# Nanobody substitutions against the TNase-like domain of SND1

The target is the TNase-like domain of human staphylococcal nuclease domain-containing protein 1 (SND1).

Target sequence: KPVNAIIEHVRDGSVVRALLLPDYYLVTVMLSGIKCPTFRREADGSETPEPFAAEAKFFTESRLLQRDVQIILESCHNQNILGTILHPNGNITELLLKEGFARCVDWSIAVYTRGAEKLRAAERFAKERRLRIWRD

Starting nanobody, numbered sequentially along the chain: QLQLVESGGGLVQPGGSLRLSCAASGFTVRDYYMAWVRQPHGKGLEYIATILPKRGGKWYSDSVKGRFTISRDNAKNTLYLQMNSLKPEDTAMYYCARLARKGLRLEPDYKGQGTQVTVSS

A model of the two together, with the target as the first chain:
């Protein structure tokens, strides 16, 4: 069941903090099925971006931050929610894969409810064209 | 010493407009989730508008979306609610609230004493 939400913060391309409405739950949502490059926390407390982490974060921010969205809540994993974010301009999960900002994750893709093969196809599209994280 | 003081309520005819203000002291409005909450007589509280910290993303309940606008003036540390196209159903006590995280929810940790809005012919 889709839940109305506003995206309050983007941690990396595939992880956001969302205010679920109208019940006012403030939760971390991880996009089901994928993982974007992230920001590593070092022993001294600093953060080091993985290659393309900042770009993936910006891609998600530019599309979702401060926008009303609907979220499909697909699973709970270690008290984090796995979900899919719906917006009229498209499914960010598929777009991140197709642009070369994300890779499919086997344990997570099992809970994705909107057609796992669509995610794998989007990933293949980016791999074949050597986009971003696939450039080598 | 935290205070939220609402003002701007009153009697207005259907279709009319009002602008509510909430003067805040003791904290910086820009840094917190702020909301307008209303309570019709004999009924429960309804969250009607929320503004998010810093960037100021806004949410509205379906009952007021398109008619009400939440905003803030950071220089005056004041929250506003512009209410247009008012209906009798909007009659309620209106509260300004600061929200804080309690577990997985945002809930008021400070609320003003309210300002009454009455929409009647």

All structures and binding outcomes here are a model's predictions, not measurements.

## Mutant 1: p.Arg105Lys

With p.Arg105Lys, the nanobody is about as likely to bind, by the model. Lysine loses arginine's hydrogen bond to the backbone of target Asp23 but still rests against target Tyr25, suggesting that the bond is dispensable. The starting design stays.

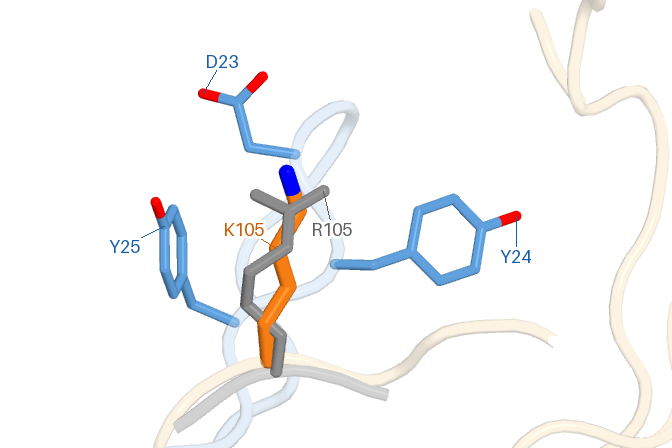
Binder p.Arg105Lys beside target Asp23, Tyr24 and Tyr25, with the old side chain gray, the new one orange and target residues blue. Only one of the repeated predictions is pictured each time, with dashes for its possible hydrogen bonds; some don't hold up in repeat predictions, and the text doesn't count them.

## Mutant 2: p.Arg55Gly, p.Gly57Ala, p.Trp59Tyr

Together, p.Arg55Gly, p.Gly57Ala and p.Trp59Tyr make predicted binding more likely. Binder position 55 largely lets go of target Leu65 and Gln66, while Ala57 gains packing and a backbone hydrogen bond with that glutamine. Tyr59 covers target Leu21, Pro22 and Tyr24, as tryptophan does. No single substitution can take the credit here, and all three carry forward.

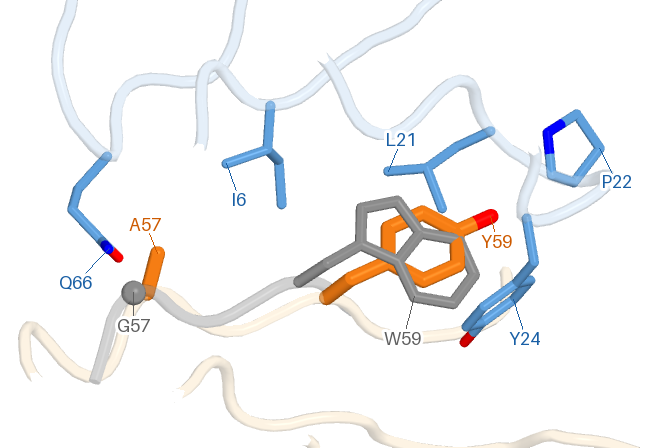
Binder p.Trp59Tyr and p.Gly57Ala with target Leu21, Pro22, Tyr24 and Gln66.

## Mutant 3: p.Tyr33Thr, p.Ala57Gly, p.Leu104Asn

The model finds the p.Tyr33Thr, p.Ala57Gly and p.Leu104Asn mutant less likely to bind than the best design so far. Binder Thr33 loses target Glu8 and Leu26, and Gly57 trades target Gln66 for a backbone bond to target Leu65. Binder Asn104 keeps leucine's contacts, but Thr50 and Tyr59 stop packing against target Tyr24. Thinner packing may explain the decline, and the set is dropped.

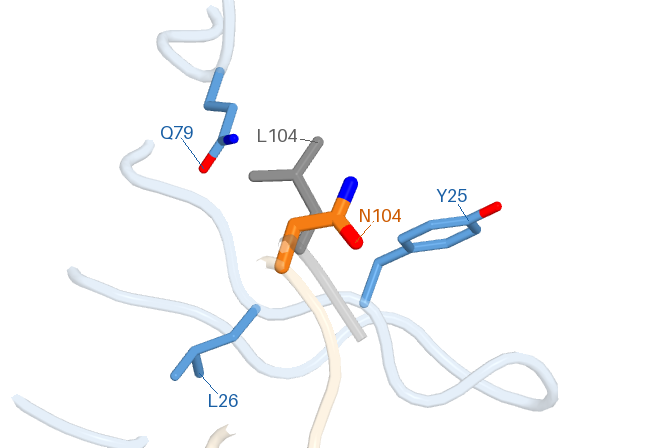
Binder p.Leu104Asn with target Tyr25, Leu26 and Gln79.

## Mutant 4: p.Gly55Ile

Binding becomes slightly more likely in the model with p.Gly55Ile. Glycine only grazes target Gln66, whereas isoleucine lies against both it and target Leu65. Binder Leu52 and Gly56 also engage that glutamine, so the added bulk may help seat the binder's loop. Ile55 is kept.

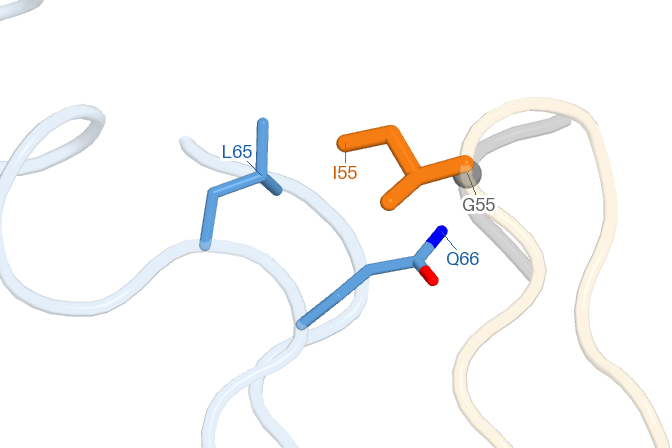
Binder p.Gly55Ile with target Leu65 and Gln66.

## Mutant 5: p.Tyr33Thr, p.Ile55Gly, p.Leu104Thr

Combining p.Tyr33Thr, p.Ile55Gly and p.Leu104Thr leaves the predicted chance of binding about level. The binder loses contact with target Glu8 at position 33, packing on target Leu65 and Gln66 at 55, and packing on target Tyr25 at 104. Its backbone bond from 104 to target Leu26 survives. The contacts do not explain why these losses cost so little. Mutant 4 remains the best design so far.

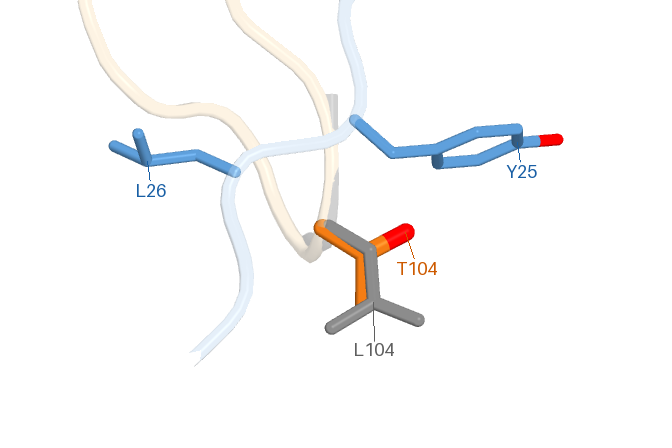
Binder p.Leu104Thr with target Tyr25 and Leu26.

## Mutant 6: p.Pro53His, p.Ala57Ser, p.Arg105Lys

A nanobody carrying p.Pro53His, p.Ala57Ser and p.Arg105Lys is far less likely to bind, by the model. Binder His53 loses proline's backbone bond to target Gln66, although Ser57 still bonds to that residue, and binder Leu52 and Ile55 shed packing. Lys105 again lacks the bond to target Asp23. Since lysine alone is tolerated in the starting design, suspicion falls on the other two changes, perhaps the loss of proline's rigidity. None is kept.

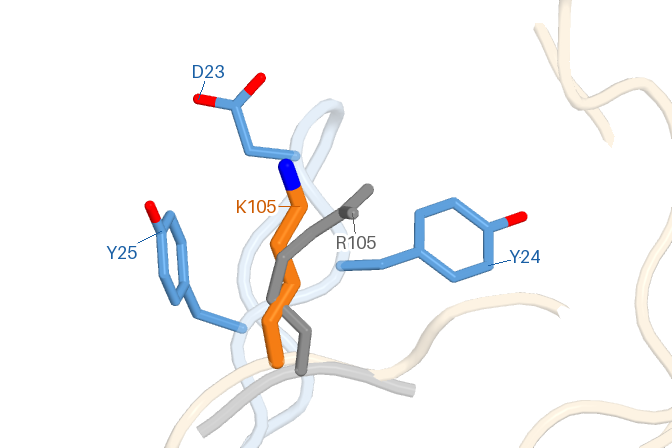
Binder p.Arg105Lys with target Asp23, Tyr24 and Tyr25.

## Mutant 7: p.Tyr33Met, p.Ile55Asp, p.Leu106Ile

With p.Tyr33Met, p.Ile55Asp and p.Leu106Ile, modelled binding is far less likely. The original side chains touch target Glu8 (from 33), Leu65 and Gln66 (from 55), and Leu19 and Tyr24 (from 106). The model cannot place the mutant reliably, so its contacts are unknown. A charge beside target Leu65, or altered branching at binder position 106, could be responsible. The set is discarded.

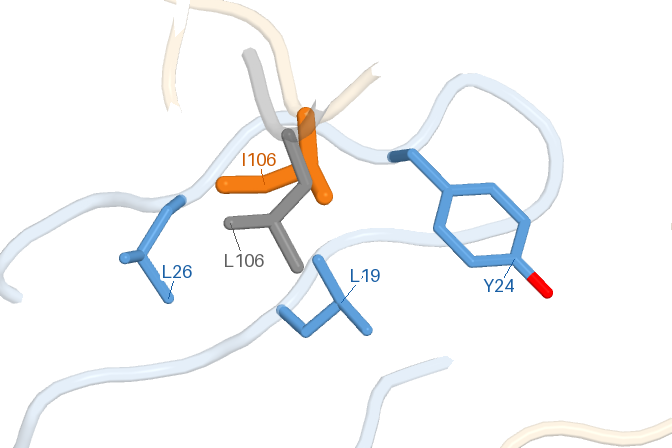
Binder p.Leu106Ile with target Leu19, Tyr24 and Leu26.

## Mutant 8: p.Arg105Ser

The p.Arg105Ser substitution lowers the predicted likelihood of binding. Serine loses the bond to target Asp23 and only brushes target Tyr24 and Tyr25, while binder Leu104 also slips off the latter. Given lysine's tolerance, a long, positively charged side chain lying along the ring seems to matter more than the hydrogen bond. Arg105 stays.

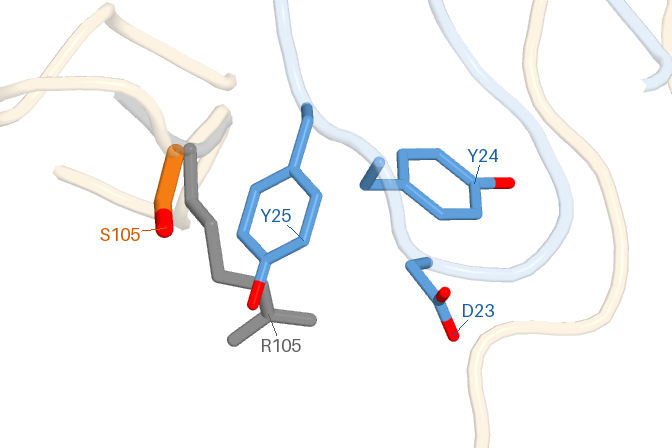
Binder p.Arg105Ser with target Asp23, Tyr24 and Tyr25.

## Mutant 9: p.Ile55Arg, p.Tyr59Trp, p.Lys102Arg

Introducing p.Ile55Arg, p.Tyr59Trp and p.Lys102Arg makes the nanobody less likely to bind in the model. Binder Arg55 retains isoleucine's partners, Trp59 adds target Pro22, and position 102 has no stable contact either way. Binder Leu52 loses target Gln66, but these small shifts offer no clear explanation. Nothing carries forward.

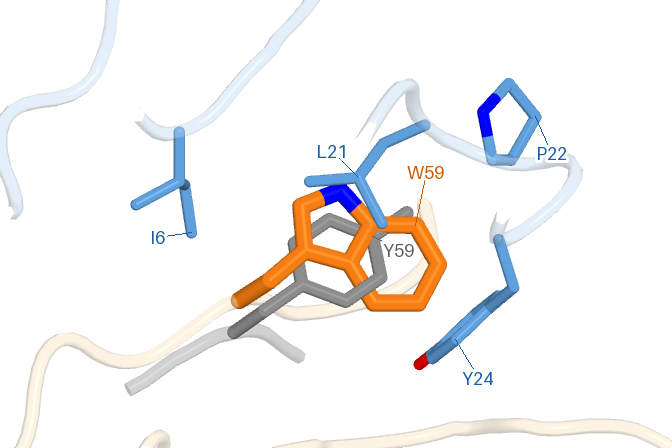
Binder p.Tyr59Trp with target Ile6, Leu21, Pro22 and Tyr24.

## Mutant 10: p.Tyr59Trp

On its own, p.Tyr59Trp makes predicted binding slightly less likely. Tryptophan keeps target Leu21 and Tyr24 and adds Pro22, while binder Leu52 loses target Ile6. The larger ring may disturb neighboring packing, offsetting its extra reach. Tyr59 is retained.

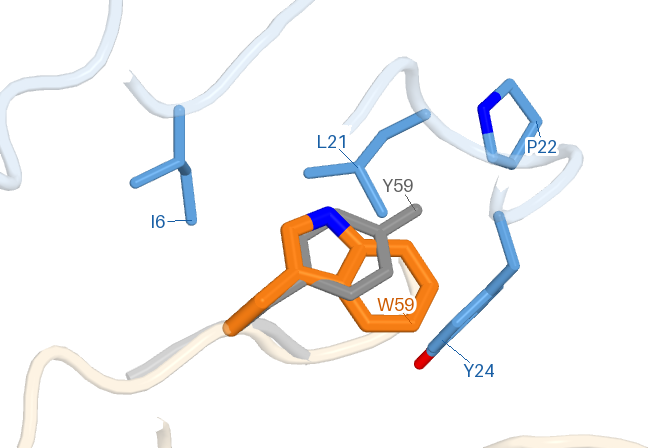
Binder p.Tyr59Trp beside target Ile6, Leu21, Pro22 and Tyr24.

## Mutant 11: p.Gly56Asn

The p.Gly56Asn mutant is less likely to bind, by the model. Binder positions 56 and 53 both lose their backbone bonds to target Gln66, and Leu52 comes away from target Ile6 and Gln66. Glycine permits backbone angles that other residues adopt less easily, which may be what this loop needs. Gly56 stays.

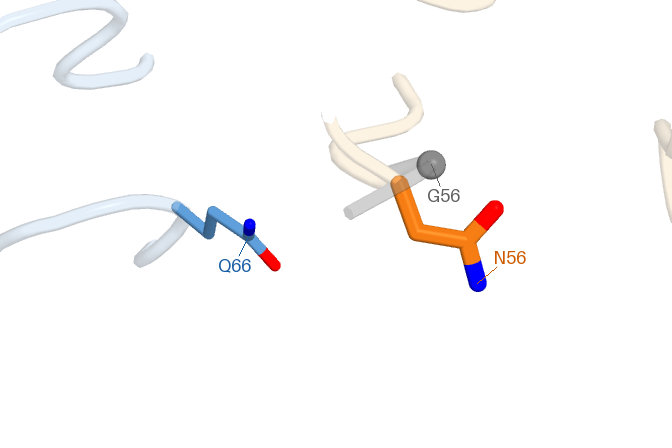
Binder p.Gly56Asn with target Gln66.

## Mutant 12: p.Leu52Gln

The model sees little difference in the chance of binding with p.Leu52Gln. Glutamine still touches target Ile6 and exchanges packing on target Gln66 for a hydrogen bond to the backbone of target Ile7. Binder Tyr33 and Pro53 lose their hydrogen bonds to the target, so gains and losses may cancel. Leu52 remains.

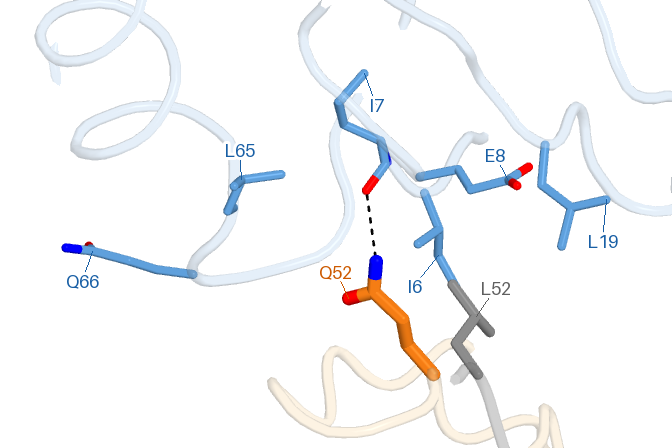
Binder p.Leu52Gln with target Ile6, Ile7, Glu8 and Gln66.

## Mutant 13: p.Tyr33Phe

With p.Tyr33Phe, the nanobody is predicted to be far more likely to bind than the best design so far. Removing the hydroxyl ends the hydrogen bond to target Glu8, yet the ring still leans on that residue, and both it and binder Leu106 gain contact with target Leu26. A nonpolar ring may suit this partly hydrophobic patch, where the hydroxyl's bond might not repay the cost of shedding water. Similar contacts appear in mutant 10, so they alone do not explain the gain. Phe33 is kept.

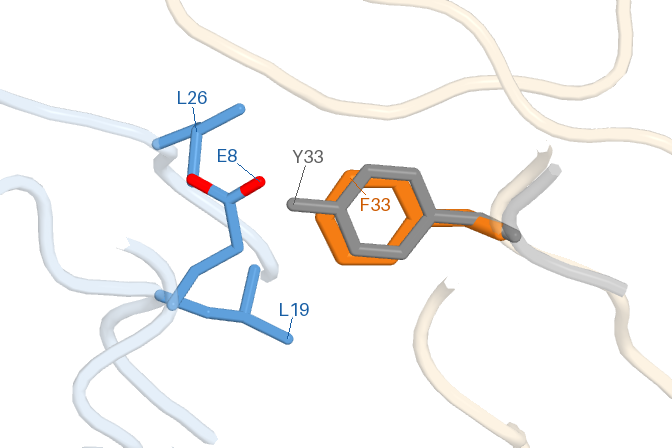
Binder p.Tyr33Phe with target Glu8, Leu19 and Leu26.

## Mutant 14: p.Arg101Thr

After p.Arg101Thr, modelled binding is about as likely as before. Threonine touches target Leu26 just as arginine does, suggesting that neither length nor charge is essential here. Arg101 stays.

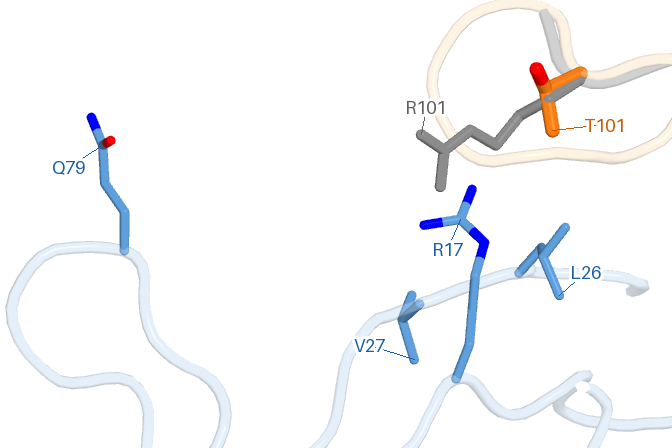
Binder p.Arg101Thr with target Arg17, Leu26, Val27 and Gln79.

## What the predictions favor

The best design overall is mutant 13, carrying p.Tyr33Phe, p.Arg55Ile, p.Gly57Ala and p.Trp59Tyr. By the model, it is far more likely to bind than the starting nanobody.

Final sequence: QLQLVESGGGLVQPGGSLRLSCAASGFTVRDYFMAWVRQPHGKGLEYIATILPKIGAKYYSDSVKGRFTISRDNAKNTLYLQMNSLKPEDTAMYYCARLARKGLRLEPDYKGQGTQVTVSS

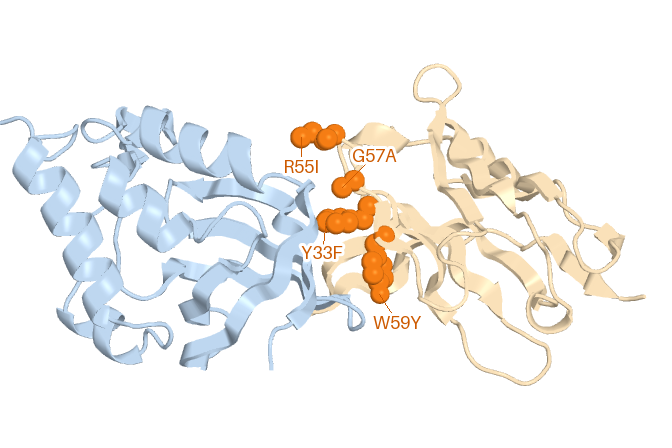
The final complex, with the target pale blue, the binder pale orange and side chains that differ from the start as orange spheres.

Along target Tyr24 to Leu26, the predictions favor backbone pairing through binder positions 104 and 106, with a long arginine or lysine at 105 against target Tyr25. Binder Tyr47, Thr50, Tyr59, Leu99 and Leu106 surround target Tyr24, with tyrosine slightly preferred to tryptophan at 59. The clearest preference is phenylalanine at binder position 33, beside target Glu8 and Leu26.

At target Leu65 and Gln66, they favor nonpolar isoleucine at binder position 55 and backbone hydrogen bonds from Pro53, Gly56 and Ala57. Binder position 52 tolerates glutamine, and 101 tolerates threonine. The predictions argue against serine at 105 and asparagine at 56, and strongly against the combinations His53/Ser57/Lys105 and Met33/Asp55/Ile106, where individual blame remains unresolved.